# Swaps in a minibinder against a Chitinophaga oxidoreductase

The target was an NAD(P)-dependent oxidoreductase from Chitinophaga.

Target sequence: MKPYTTIALLGGTGKSGQYLVQQLLQQHFAIRMLIRQEYPPAPTITVVQGDARDLNAVRQLVKGADAVISTIGQRGNDLPIFSTATANVIQAMQEEGIRRYILTTGLSVNTMTDQKSPWVAQATDWMYTHYPQTTSDKQHEYELLRNSSLDWTLIRLPLIELTHEAPAVISSLTDCPGNKISATSLGKFLTMQLNDQQFYHSAPFIANAESLSTP

Starting binder sequence: MEKIIKKDEISDDGKRFYEYDFSDEFGKIILQFLRLFKMNAKRFYFNDDDIIVFIDSDGNVIEIVIDFLISN

Folding the sequences together gives this model.
């Protein structure tokens, strides 16, 4: 018997998030999905209309869920969303007594266990140079998670390739092991984290195995 | 580096492409980003769905999600 049957989802209408929705449905999870706009009804998807920056919308999303997964992204010129959304999720989850929070971020987040290779360090510096507010906000999100009581896992991603190919995934707590990950591999990995305690309170990098030799 | 002029193209799968001029500031930022990931694009395009589509040195069409790079 699976310990989780209903998943609250942020970012499920995004390009990578749709691959996660497919994986969750194939494995018979019920989904509560936060969407800003109207969405067609489906028997196994409950739509919660609202914005992740609205605490009351996030409260409605989380109510009735066993775990939360977020693949939320930020559009180019939008105000940063990451720490605000995660602060709301943490608060709503604590109110409902729900503990499992799985979410994604980019390579720029730094942890004390990092041994970033030169290219990962350069990608981090690139993000601070070109998107300083967004990058600082992602770092702030990590600090909020560290200070929370949740069973959180923050997955740090390289480039996401939109493909139905699903090569094997490699993970590391110290450095990114490759330059890209399949959206299908990502969806499968996120779903597996629901029942895996290996990465509680940690921020693994993941990538597809075939990327190990770069640069 | 070959200069690419923005234009409206439809690929074999029906997607629309906007080739970017590598000489403009945004194009240079995208090229630098791809090179950090060891992706030597021969050409690249945006489509309207915040996806960079590029052709690698072997001629493969690769679609990458770039949420934070969408302009407009």

Every structure and every verdict on binding here came from computation, and none from experiment.

## Design 1: K38E and F68T

K38E and F68T in the binder were expected to lower affinity for the target, so the starting design remained the incumbent. Both positions lay in loops, where K38 had grazed target N179 and P215, and F68 had rested against target M127. The new binder could not be placed reliably, leaving no contacts to compare. Either the charge reversal or the loss of the ring may have been responsible.

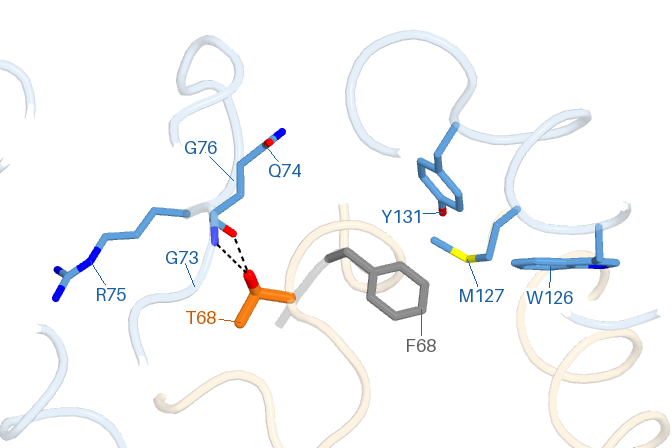
F68T, with the old side chain in gray, the new one in orange and target residues, including W126, M127 and Y131, in blue. Each close-up shows one of several predicted models, with close polar atoms joined by dashes; the discussion ignores those that don't recur across predictions.

## Design 2: F37L and I51V

The binder was modified through F37L and I51V, and its predicted affinity held about steady. In the binder's helix, F37 had touched target L107, W119, P158, L159 and N179. Leucine kept only W119, L159 and a backbone hydrogen bond to N179, which suggested that the ring was dispensable. Binder V51 met target K15 and L162 as isoleucine had. Neither swap was kept.

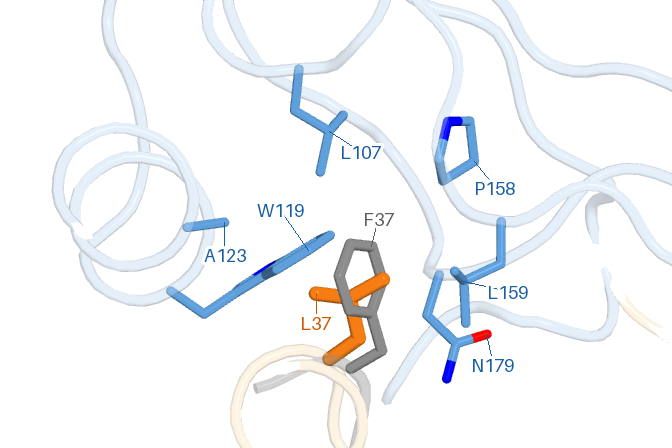
F37L among target L107, W119, P158, L159 and N179.

## Design 3: F33Y

Should the binder carry F33Y, the prediction ran, its affinity would rise, and this design became the incumbent. Both rings lay against target W126 and L159 from the binder's helix. Tyrosine preserved the aromatic surface and added a hydroxyl, but no new hydrogen bond appeared, so the contacts left the gain unexplained.

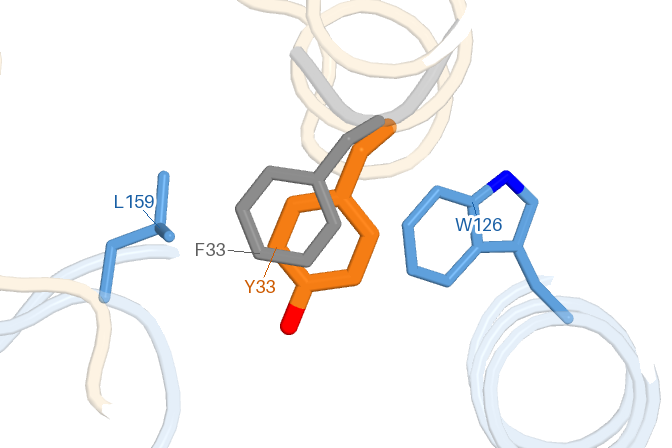
F33Y beside target W126 and L159.

## Design 4: I62M

Relative to the incumbent, I62M was predicted to bind about the same, and it was not adopted. On the binder's fourth strand, isoleucine had leaned on target E161, whereas the longer methionine reached target K180. One contact may simply have replaced the other.

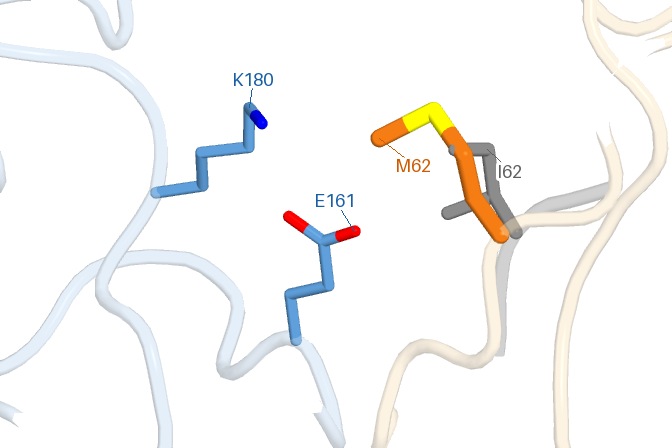
I62M with target E161 and K180.

## Design 5: L36I and F37M

L36I and F37M in the binder's helix were expected to raise affinity, and both were carried forward. I36 retained target Q122 and W126 and added A123. M37 preserved the ring's contacts with target L107, W119, P158 and L159, along with the backbone hydrogen bond to N179. Nearby, binder K38 gained contact with target W119. A branched residue beside a flexible one may have fitted this largely nonpolar surface more closely, although neither swap was tested alone.

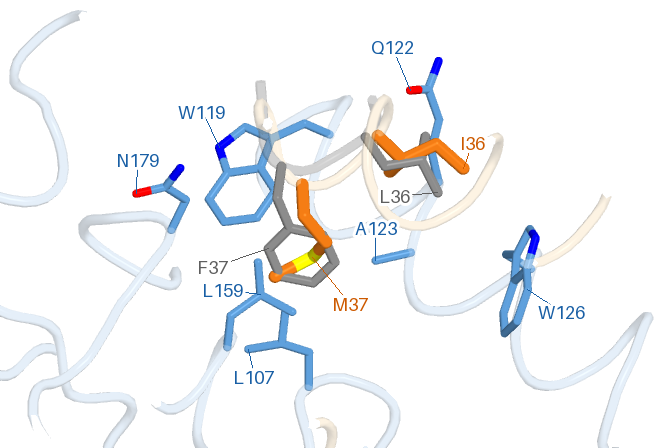
L36I and F37M facing target L107, W119, Q122, A123, W126 and L159.

## Design 6: D50G and I51V

With D50G and I51V in its third strand, the binder's predicted affinity rose sharply, and both swaps joined the incumbent. Position 50 had no steady target contact before or after, and V51 kept isoleucine's partners, target K15 and L162. The gains lay elsewhere: binder I30 met target W126, and binder D67 formed a backbone hydrogen bond with target Q74.

Glycine removed a charge and allowed more backbone freedom, which may have let the binder settle differently. I51V had brought no gain in design 2, but in different company, so the credit belonged to the pair.

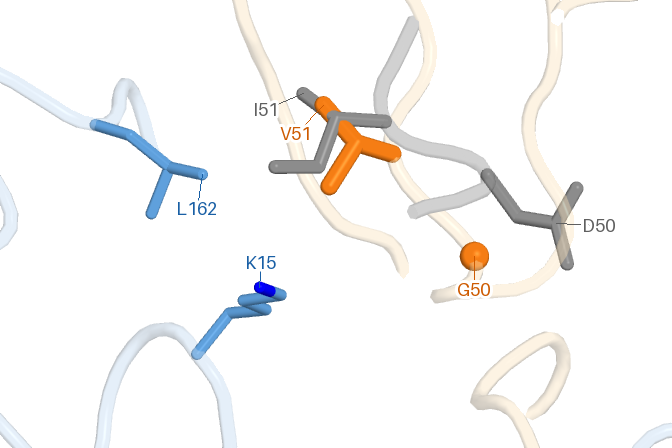
D50G and I51V near target K15 and L162.

## Design 7: E63K and N72D

Were the binder to carry E63K and N72D, its computed affinity would fall, so the incumbent stood. K63 kept the fourth strand's backbone hydrogen bond with target L162. At the binder's C-terminus, N72 had touched and hydrogen-bonded to target R75, but aspartate made no lasting contact despite its complementary charge. Binder D67 and F68 also lost target F82 and T134, respectively. This design alone could not apportion the loss between the swaps.

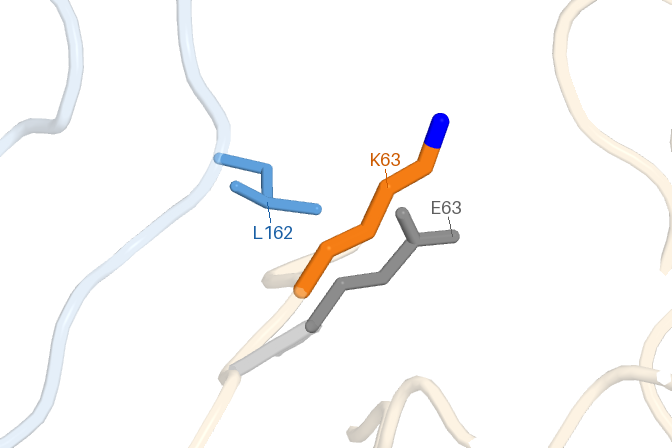
E63K beside target L162.

## Design 8: Q32E and K38G

Against the incumbent, Q32E with K38G was predicted to bind far worse, and both were dropped. In the helix, E32 stayed against target W126 and added a hydrogen bond to it. In the following loop, G38 gave up lysine's contact with target W119 and only brushed N179. Binder D67 also lost its bond to target Q74. Uncovering W119, loosening the loop or placing a charge beside W126 could each have outweighed the new bonding.

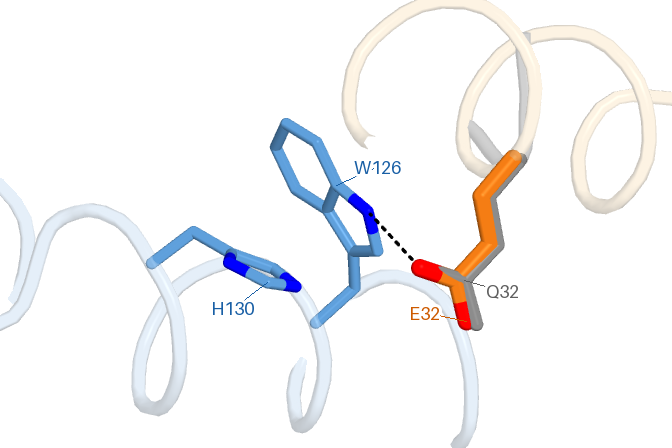
Q32E with target W126 and H130.

## Design 9: I62L

I62L in the binder was expected to lower affinity greatly and was set aside. Isoleucine had sat against target E161, while leucine scarcely reached either E161 or K180. Binder I30 and L34 also lost target W126 and L159, respectively. Since methionine had been tolerated on an earlier incumbent, the position seemed to need firm contact with either E161 or K180, which hydrophobicity alone did not ensure.

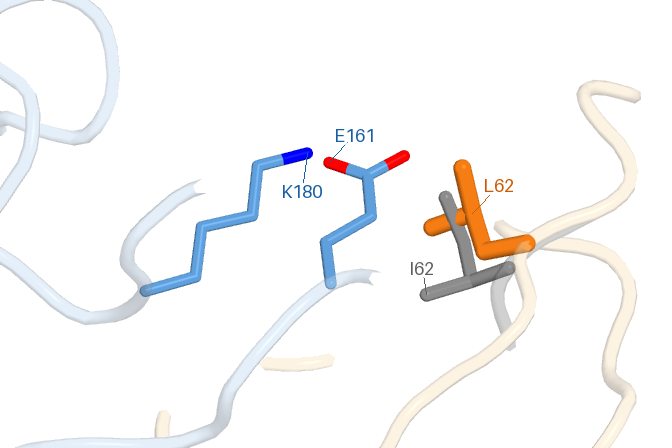
I62L near target E161 and K180.

## Design 10: E63K and I64L

The binder's fourth strand was altered through E63K and I64L, and modelled affinity fell, leaving the incumbent in place. K63 again held the backbone bond with target L162. I64 had spanned target L159, I160 and E161, but leucine missed I160. Binder D49 also lost its salt bridge to target K15. Leucine generally favors strands less than isoleucine does, though its own cost was not isolated.

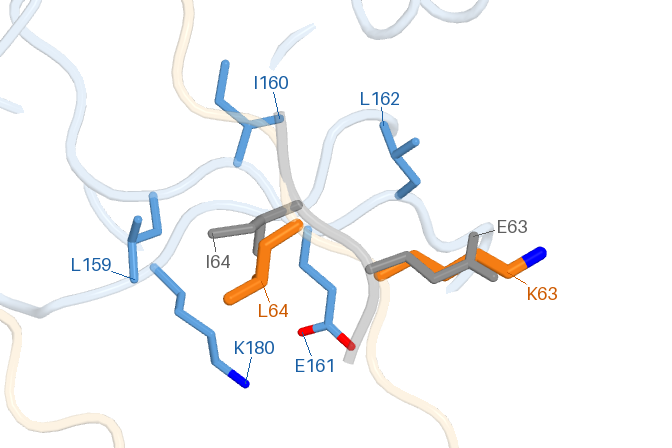
E63K and I64L along target L159, I160, E161 and L162.

## Design 11: E63K

Should the binder carry E63K alone, its affinity was predicted to fall, and the swap was not kept. The backbone bond with target L162 survived, but binder I30, Y33 and D67 lost their respective links to target W126, L159 and Q74. E63K could therefore have accounted for the declines in designs 7 and 10. Its own contacts offered no explanation, though the charge reversal may have shifted the binder's seating.

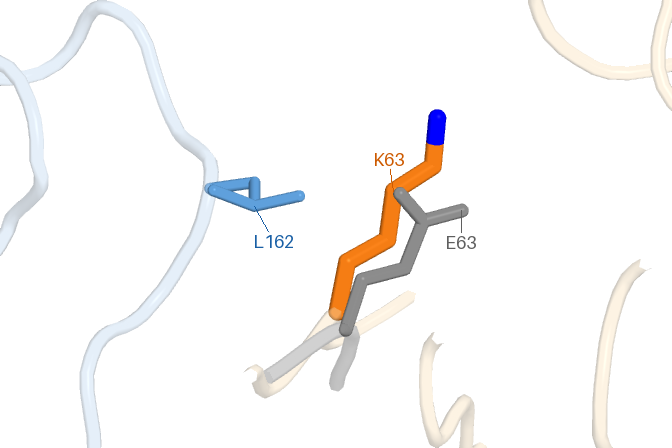
E63K next to target L162.

## Design 12: I29L and V65D

Compared with the incumbent, I29L with V65D was modelled as binding far worse, and neither was retained. L29 still touched target W126 and H130 but lost the backbone hydrogen bond to W126. On the fourth strand, V65 had nestled among target K15, I160 and L162. Aspartate kept the backbone bond with I160 and added a bond to the backbone of target S16, but no longer packed against I160. The salt bridge from binder D49 to target K15 also disappeared.

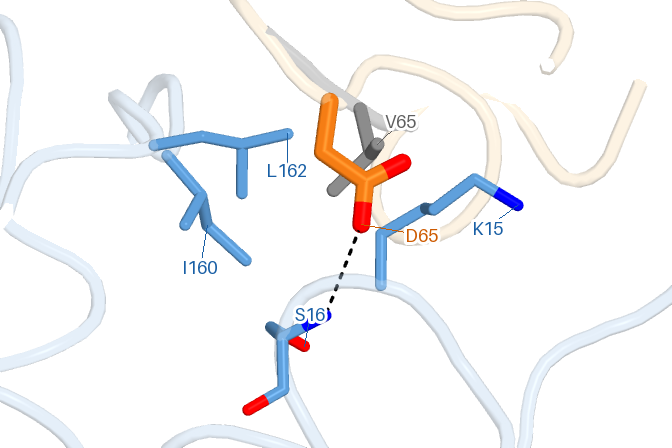
V65D among target K15, S16, I160 and L162.

## Design 13: I64L and V65D

I64L and V65D in the binder were expected to lower affinity steeply, so the incumbent stayed. L64 again lost target I160. D65 hydrogen-bonded to both the side chain and backbone of target S16 and remained against I160 and L162, but left K15. That target lysine formed a salt bridge with binder D67 in place of D49. The added polar bonds apparently did not repay what was lost.

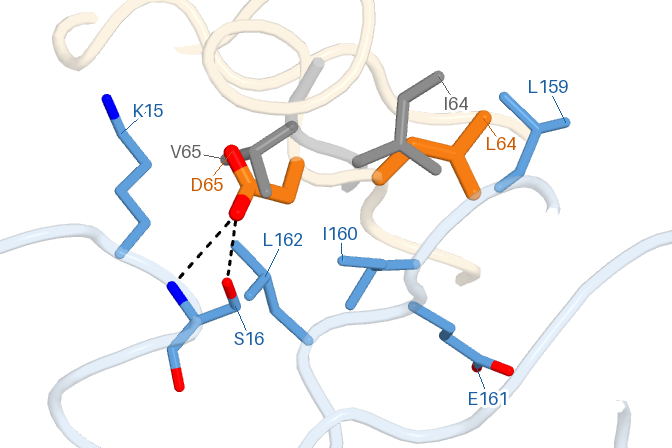
I64L and V65D with target K15, S16, L159, I160 and L162.

## Design 14: V65D

When the binder was changed through V65D alone, its predicted affinity fell sharply, and the swap was discarded. Aspartate kept valine's contacts with target K15, I160 and L162 and bonded to the S16 backbone, while binder D49 again lost its salt bridge to K15. This swap was enough to produce a loss like those in designs 12 and 13. The likely costs were stripping water from a carboxylate beside nonpolar side chains and disturbing the neighboring charge pair.

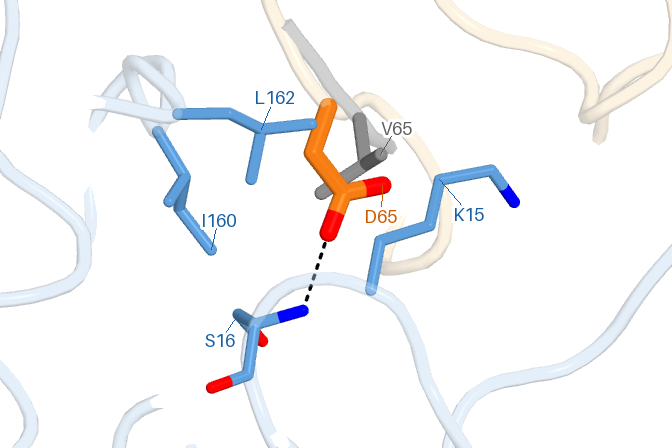
V65D facing target K15, S16, I160 and L162.

## Design 15: L69I

Relative to the incumbent, L69I was predicted to bind far worse and was not adopted. In the binder's tail, L69 had shared a backbone hydrogen bond with target Q74. Isoleucine lost it and merely skimmed target Y131, while binder D67 and F68 parted from target F82 and T134. Branching closer to the backbone may have bent the tail away from its earlier path.

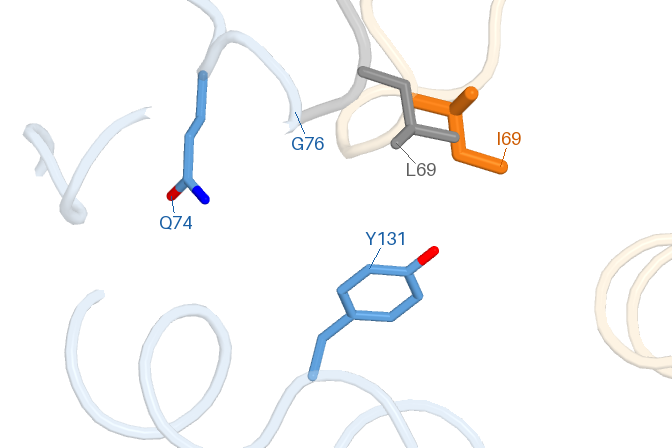
L69I near target Q74, G76 and Y131.

## The design with F33Y, L36I, F37M, D50G and I51V

Design 6, which carried these five swaps, was the best overall. It was predicted to bind far better than the starting design, with a confidently modelled interface.

Final binder sequence: MEKIIKKDEISDDGKRFYEYDFSDEFGKIILQYLRIMKMNAKRFYFNDDGVIVFIDSDGNVIEIVIDFLISN

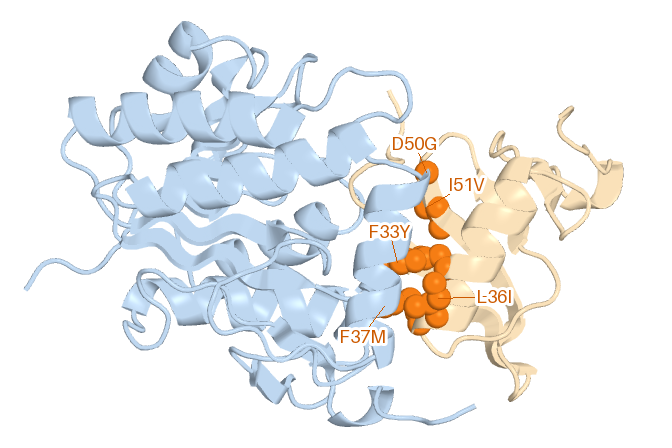
The whole final complex, with the target in pale blue, the binder in pale orange and the side chains changed from the start as orange spheres.

## What the target wanted from a binder

The predictions favored a largely nonpolar helix face over target W119, W126 and L159. In the binder, that meant tyrosine at 33 and the I36 and M37 pair, supported by I29 and I30. Q32 and K38 were best left alone, given the cost of swapping them together.

They also favored a binder strand whose backbone paired with target I160 and L162. It fared best with beta-branched, nonpolar residues at 62, 64 and 65 and glutamate at 63, although methionine was tolerated at 62. Beside it, binder G50 with V51 brought the largest predicted gain, and D49 supplied an acidic partner for target K15.

The binder's tail completed the interface, with backbone bonds from D67, L69 and I70 to target Q74, the F68 ring against target M127 and Y131, and N72 bonded to target R75. The swaps that the predictions most clearly disfavored were I62L, V65D and L69I, followed by E63K. Neither an extra hydrogen bond nor an exchange between leucine and isoleucine could be assumed safe.